Reshaping a minibinder against a RelE/ParE family toxin

The target was a RelE/ParE family toxin from a type II toxin-antitoxin system in Bacillota, possibly just one domain of it.

Target sequence: MNVYTYKTAGGKDLIIEFIQSLDKPEKAEGMLILKILKDGSSVELAKLKAERFDGAIWEIKFKNHNRIFFVFENENDIYLLHACKKQKNKTELKDKRLVFQRCKEMLKKR

Starting binder, 75 residues: MKDFKKRLKELRKKAEKAERDLLEVIREIRRLLKEKATRKFSSKEIFELRSSVYAILWRKKQLRNNIKEVEKALQ

Predicted starting complex, target first:
Amino acid sequence: MNVYTYKTAGGKDLIIEFIQSLDKPEKAEGMLILKILKDGSSVELAKLKAERFDGAIWEIKFKNHNRIFFVFENENDIYLLHACKKQKNKTELKDKRLVFQRCKEMLKKR
Amino acid sequence: MKDFKKRLKELRKKAEKAERDLLEVIREIRRLLKEKATRKFSSKEIFELRSSVYAILWRKKQLRNNIKEVEKALQ
Repeated sequence: MNVYTYKTAGGKDLIIEFIQSLDKPEKAEGMLILKILKDGSSVELAKLKAERFDGAIWEIKFKNHNRIFFVFENENDIYLLHACKKQKNKTELKDKRLVFQRCKEMLKKR
Repeated sequence: MKDFKKRLKELRKKAEKAERDLLEVIREIRRLLKEKATRKFSSKEIFELRSSVYAILWRKKQLRNNIKEVEKALQ
């Protein structure tokens, strides 16, 4: 599976940056998820806490309330839109807006 | 730990959900095909249906393969 990540206009990888900001156990699990998405066996992939989030957008939940949002851009292409830690307040709405905005940006770029 | 039987139950539950999700997307496709005579579909609508099908089929394949492995181990 080809795995692409959202990057700023300056080339900054916001998915990798988020994962690298996490505490060691969370960072390790986040990096493992990226490896499993790219090269994982059926068993490894089936163990991911992957669920549909909204429409075509899926989420993978991992250690300490973290999640990665993604879509299939094509049959073999996964595009990671956003990563965040769940918080109880308005942060969830902000993250949802970013996910939809970045999906729209991806579609304009093709 | 009774891992194989518990694992199989969990995998089958996830596979049933993935099947229900696929049927829901198919219903949406059929609904939109009935609308085609009255309007054009946006690129966003087409993308959402295609992407959903790819993701669900990807998930179903993983679950099917894993279920087969666990079933063999229980024999």

The site on the target ran from a helix carrying Ser42 to Ala46, across strands bearing Glu51, Arg52, Trp58 and Phe72, to another helix carrying Met106 and Leu107. The binder met it mainly with its second helix. Every structure here was predicted, and every binding outcome was computed from those structures, not measured.

1. We begin with D21E+N66M. The binder's Asp21 had rested against target Arg52, and its Asn66 against target Val43 and Ala46. The variant's predicted affinity sank far below the running best, then the starting design. No reliable complex emerged, so neither lengthened side chain could be singled out.

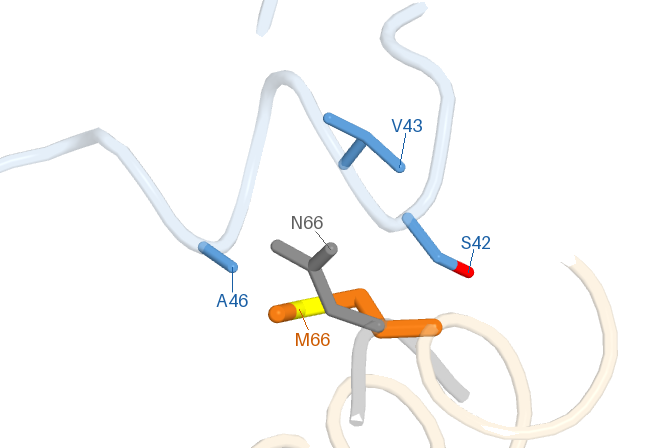
N66M near target Ser42, Val43 and Ala46, with the old side chain gray, the new one orange and target residues blue. Dashes in these pictures mark polar contacts in a single prediction; only those that persist from model to model count as bonds in the text.

2. I56L changed an isoleucine that only grazed target Arg52 and Trp58. With it in place, the binder was expected to bind about the same, and the change was not kept. Leucine settled against target Trp58, while binder Arg59 lost its hydrogen bond to the target's Leu45 backbone, perhaps an even trade.

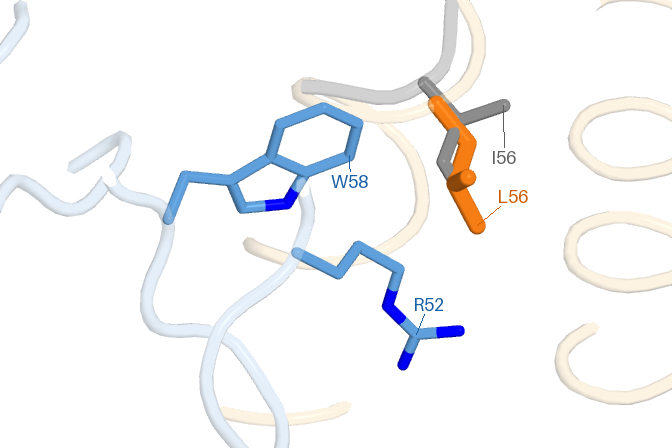
I56L beside target Arg52 and Trp58.

3. R59H replaced an arginine that lay against target Trp58 and hydrogen-bonded to the backbone of target Leu45, Ala46 and Leu48. Introducing it lowered predicted affinity sharply. The model found no convincing placement; histidine may have been too short to reach polar partners there.

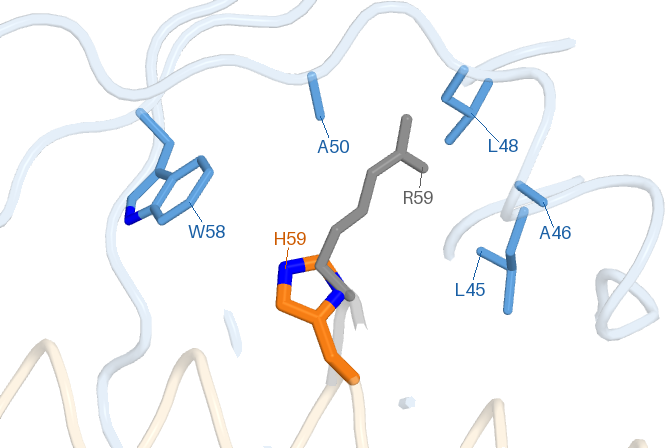
R59H among target Leu45, Ala46, Leu48, Ala50 and Trp58.

4. Next came E24K+Y54N. The binder's Glu24 had brushed target Arg52, and its Tyr54 had covered target Phe72, Asn74 and Glu75. This variant was predicted to be a much weaker binder, with no dependable pose. Losing the ring could explain that, but so could putting a positive charge near an arginine.

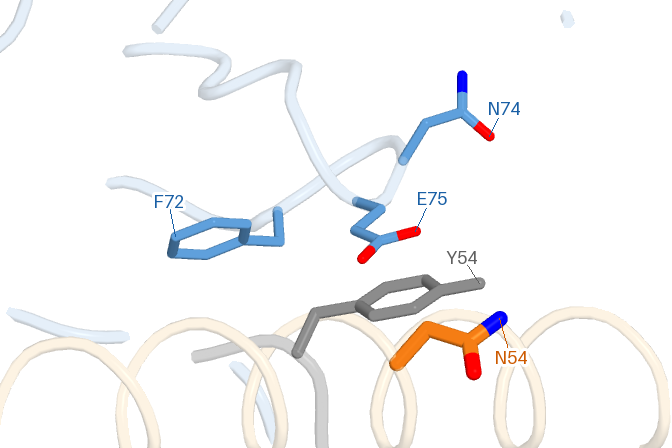
Y54N, laid onto the earlier design's pose, by target Phe72, Asn74 and Glu75.

5. A55G removed a methyl group that pressed on target Trp58 and Phe72. Computed affinity rose, and this became the running best. Glycine scarcely touched those rings, while binder Asp21 gained a salt bridge with target Arg52 and binder Asn65 packed against target Ser42. Glycine usually costs a helix stability, but here the extra room may have let it seat better.

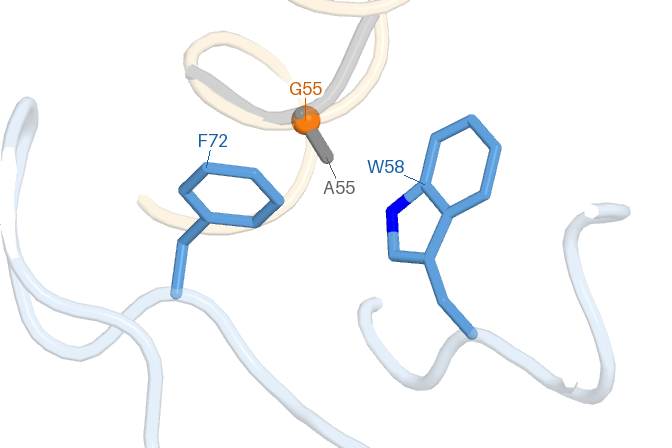
A55G facing target Trp58 and Phe72.

6. F47H altered a phenylalanine nestled among target Val71, Phe72, Glu73, Met106 and Leu107. With this change, the binder was predicted to bind worse. Histidine kept target Leu107 and reached Arg110, hydrogen-bonding to its backbone, but left the rest, and binder Arg59 lost hydrogen bonds too. A smaller, polar ring seemed a poor match for this largely greasy patch.

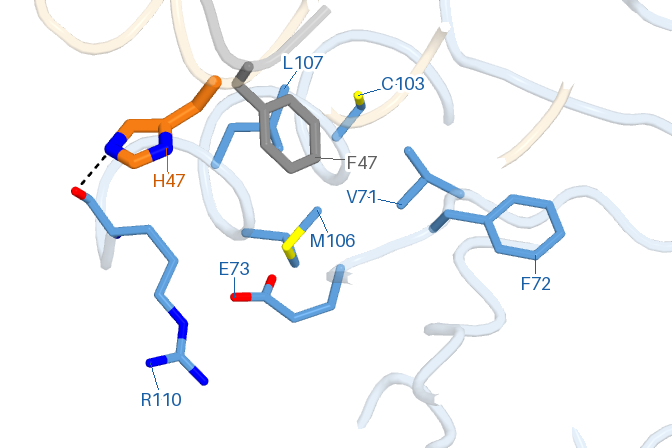
F47H with target Val71, Phe72, Glu73, Cys103, Met106, Leu107 and Arg110.

7. G55I put a branched side chain where glycine had skimmed target Trp58 and Phe72. Introducing it cut predicted affinity steeply. No trustworthy complex formed, as we might expect if even alanine had been a tight fit.

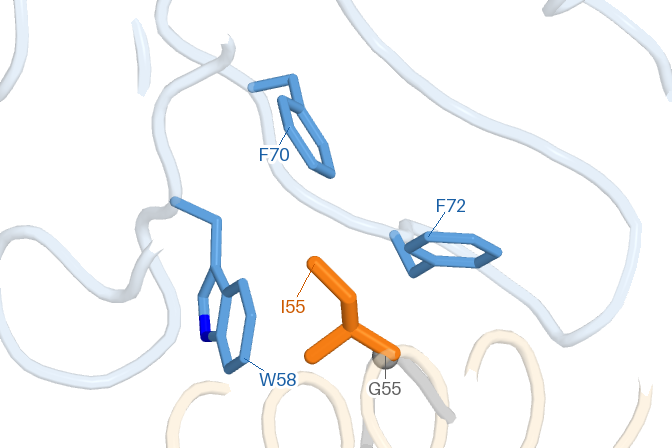
G55I against target Trp58, Phe70 and Phe72.

8. F47Y+Y54G changed both the ring lying on target Val71, Met106 and Leu107 and the ring over target Phe72, Asn74 and Glu75. The result was computed to be a far weaker binder, without a settled pose. A hydroxyl in the greasy patch, the missing ring at 54, or both could have been responsible.

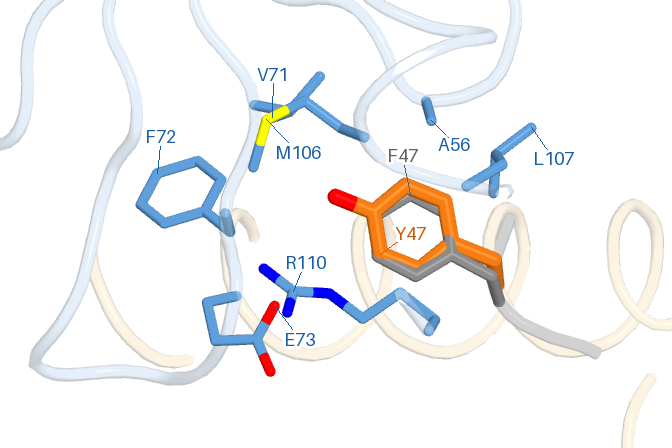
F47Y with target Ala56, Val71, Phe72, Glu73, Met106, Leu107 and Arg110.

9. In S51F+Y54Q, the binder's Ser51 had hydrogen-bonded to the target's Phe72 backbone, beside the patch covered by binder Tyr54. Modelled affinity fell far below the running best, and the binder could not be placed reliably. Phenylalanine cannot make serine's bond and may have crowded the strand, though this variant also lacked the tyrosine.

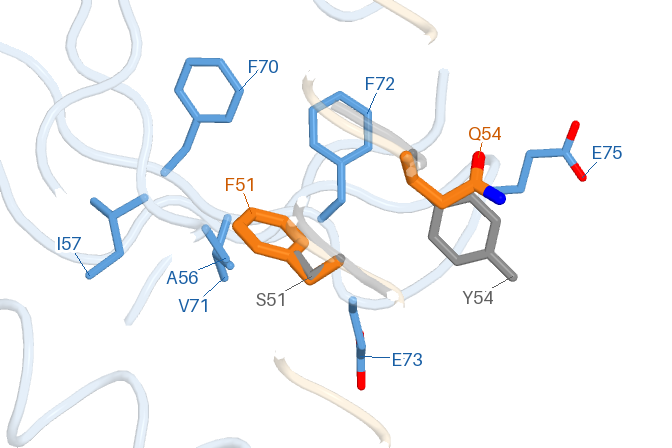
S51F+Y54Q, laid onto the earlier design's pose, near target Ala56, Ile57, Phe70 to Glu73, and Glu75.

10. K44E+N65Q changed a lysine with no lasting target contact and an asparagine hydrogen-bonded to target Ser42. With both in place, the binder was predicted to bind better, making this the running best. Its Glu44 touched target Leu107, and its Gln65 spread across target Ser42, Val43 and Ala46. Binder Arg59 gained a salt bridge with target Glu51, and binder Gln62 a hydrogen bond to the target's Leu45 backbone, although some packing elsewhere was lost. Broader coverage at both ends of the site may have helped, but neither change was isolated.

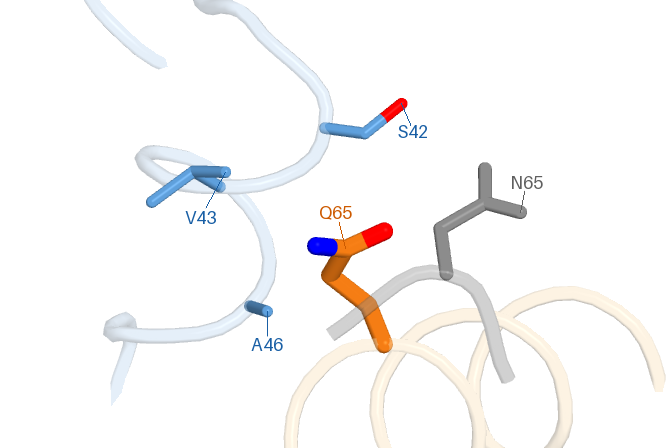
N65Q beside target Ser42, Val43 and Ala46.

11. S51A+R59Y removed the hydroxyl bonded to the target's Phe72 backbone, along with an arginine that now engaged target Ala50, Glu51 and Trp58. Introducing the pair greatly lowered predicted affinity. No credible pose remained; polar anchors had changed in both places, so the cause was ambiguous.

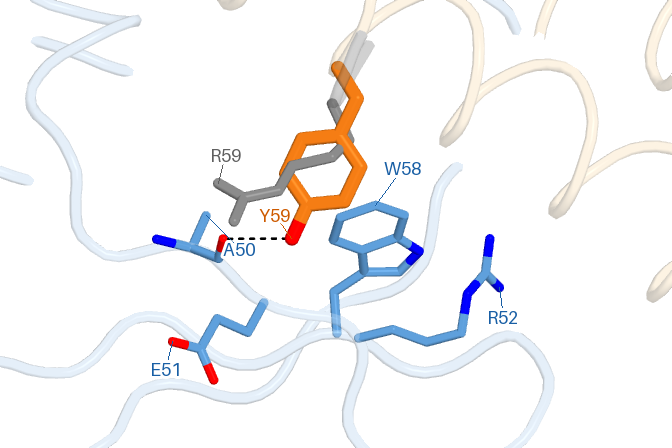
R59Y near target Ala50, Glu51, Arg52 and Trp58.

12. S43E+R59Y paired the same arginine replacement with a change at binder Ser43, which had no regular target partner. This variant was modelled as a much weaker binder. Its Glu43 found no partner either, and its Tyr59 lay on target Trp58 without bonding to Ala50 or Glu51. Binder Asp21 also lost its salt bridge with target Arg52. Those losses may have outweighed new contacts elsewhere, but could not be pinned on either change.

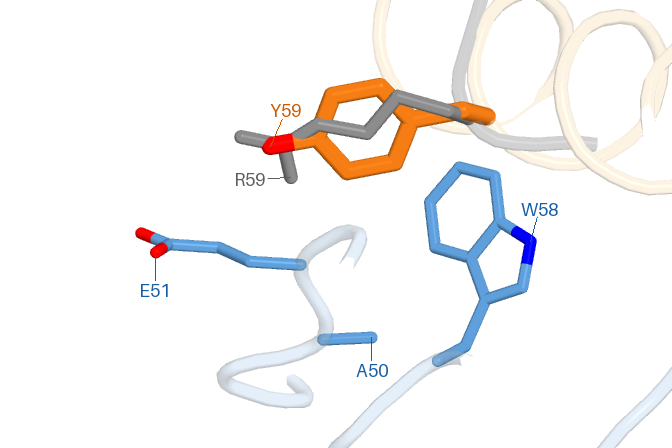
R59Y with target Ala50, Glu51 and Trp58.

13. L57R changed a leucine that stayed clear of the target. Predicted affinity remained level with the running best, which was retained. Arginine made no sustained contact either, and binder Gln62 merely switched its hydrogen bond from the backbone of target Leu45 to that of Ala46. This position apparently lay outside the interface.

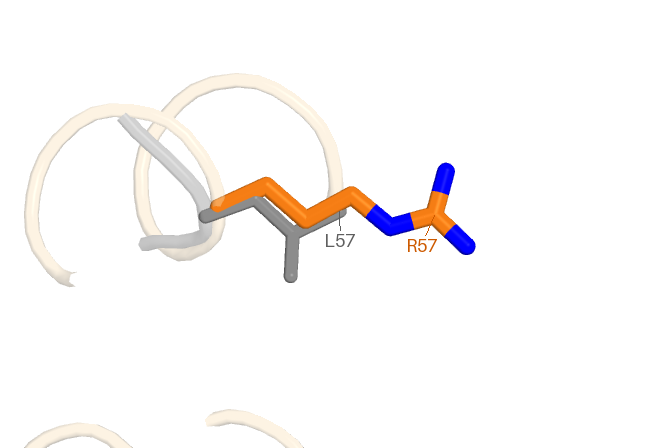
L57R, with no target residue close enough to draw.

14. R50L replaced an arginine hydrogen-bonded to the backbone of target Glu73. With leucine there, the binder was expected to bind far worse, and its placement became uncertain. Leucine's side chain cannot donate that bond, and this polar edge of the target may favor a long, charged neighbor.

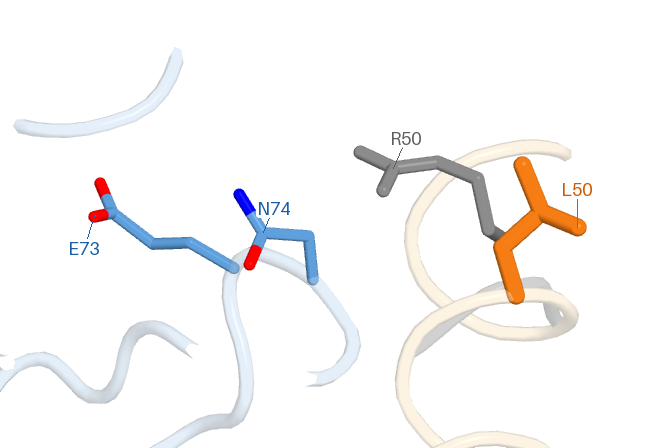
R50L beside target Glu73 and Asn74.

15. In G55L+I56T, the glycine had lightly touched target Trp58 and Phe72, and the isoleucine target Arg52 and Trp58. Introducing both reduced predicted affinity drastically, leaving no reliable complex. Crowding at 55 would fit what we saw with G55I, although threonine may have contributed.

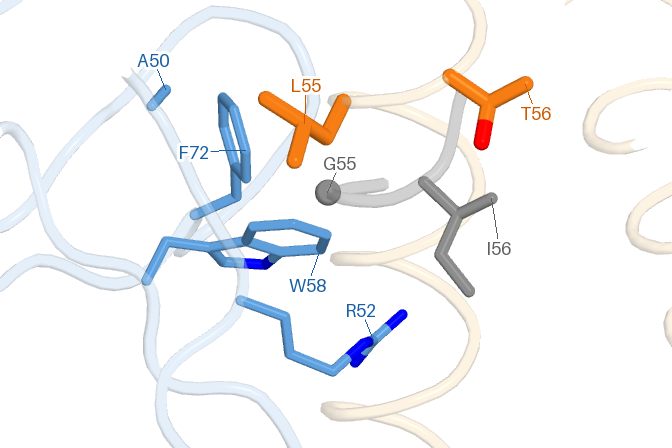
G55L+I56T near target Ala50, Arg52, Trp58 and Phe72.

16. E44D+E48R changed a glutamate resting on target Leu107 and another grazing target Gly55 and Ala56. The variant was predicted to bind about equally well and was set aside. Its Asp44 still met target Leu107, and its Arg48 just brushed target Ala56. These peripheral contacts seemed undemanding.

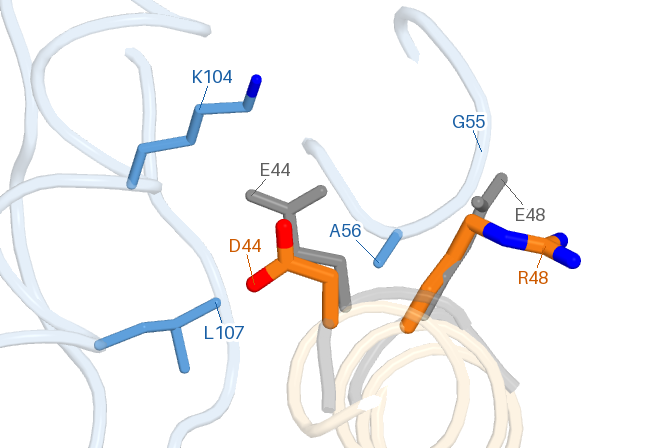
E44D+E48R with target Gly55, Ala56, Lys104 and Leu107.

17. Then came R59Y+N66R. The binder's Arg59 had held target Ala50, Glu51 and Trp58, while its Asn66 touched target Ala46 and hydrogen-bonded to its backbone. Computed affinity rose, and this became the running best. Tyrosine lay on target Trp58 and hydrogen-bonded to Glu51, and the new arginine bonded to the backbone of both target Ala46 and Leu48. Binder Ile56 also packed onto target Trp58. Since R59Y had fared badly with other partners, Arg66 may have compensated by gripping backbone that Arg59 once held, but neither change was tried alone.

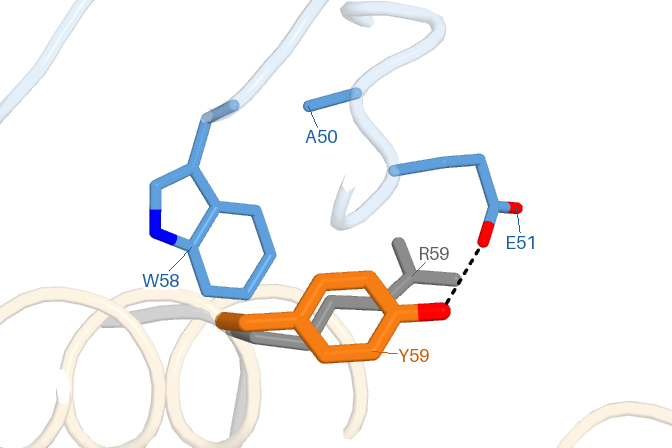
R59Y facing target Ala50, Glu51 and Trp58.

18. R50L+S51Y changed an arginine now only skirting target Glu73 and Asn74, plus the serine bonded to the target's Phe72 backbone. With these changes, the binder was predicted to bind much worse, and no firm pose appeared. R50L alone had been damaging before, so a clash from tyrosine remained only a possibility.

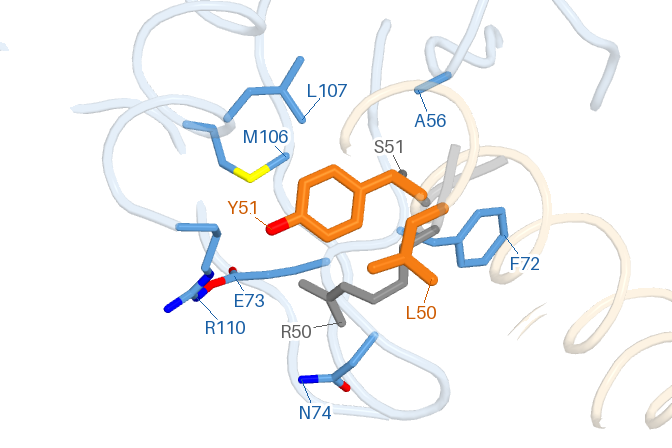
R50L+S51Y with target Ala56, Phe72, Glu73, Asn74, Met106, Leu107 and Arg110.

19. I56L returned, with the isoleucine now packed against target Arg52 and Trp58. Introducing it left predicted affinity about unchanged, and it was not adopted. Leucine held the same partners, and binder Glu44 additionally touched target Lys104. Either hydrophobic shape seemed to serve.

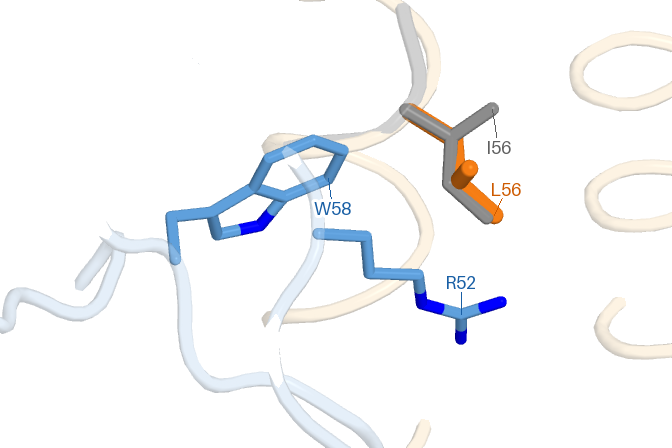
I56L against target Arg52 and Trp58.

The best design overall was variant 17, carrying K44E+A55G+R59Y+N65Q+N66R. It was predicted to bind far better than the start, with a confidently modelled interface.

Final sequence: MKDFKKRLKELRKKAEKAERDLLEVIREIRRLLKEKATRKFSSEEIFELRSSVYGILWYKKQLRQRIKEVEKALQ

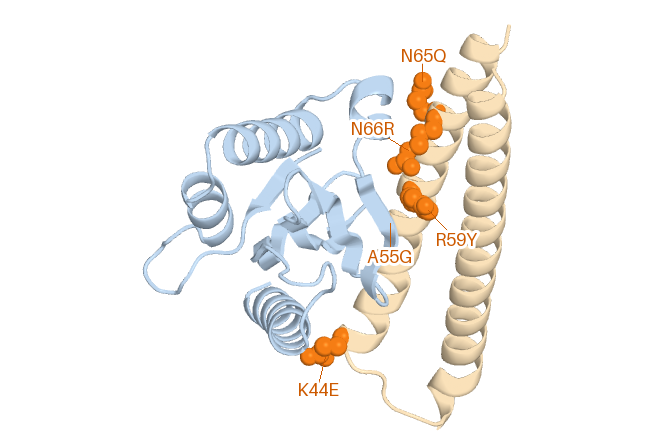
The final complex, with the target pale blue, the binder pale orange and side chains that differ from the start as orange spheres.

So what did this target want? The predictions favored a helix lying close across the strands, with glycine at binder position 55 opposite target Trp58 and Phe72. Around it sat large rings: the binder's Phe47 on target Val71, Cys103, Met106 and Leu107, its Tyr54 on target Phe72, Asn74 and Glu75, and its Trp58, never varied, on target Met1, Ala50, Phe70 and Phe72. Isoleucine or leucine suited position 56.

The favored polar anchors were the binder's Ser51 on the target's Phe72 backbone, its Gln62, Gln65 and Arg66 along the target's Ser42 to Leu48 stretch, and salt bridges from its Lys14 and Asp21 to target Glu51 and Arg52. Position 59 suited a side chain that could lie on target Trp58 and reach a polar partner: arginine, or tyrosine when accompanied by Arg66.

The predictions disfavored bulk at binder position 55, histidine at 47 or 59, and leucine at 50. Every variant replacing binder Ser51 or Tyr54 also fared badly, though always alongside another change. Binder positions 48 and 57 appeared more forgiving, and either acidic residue served at 44.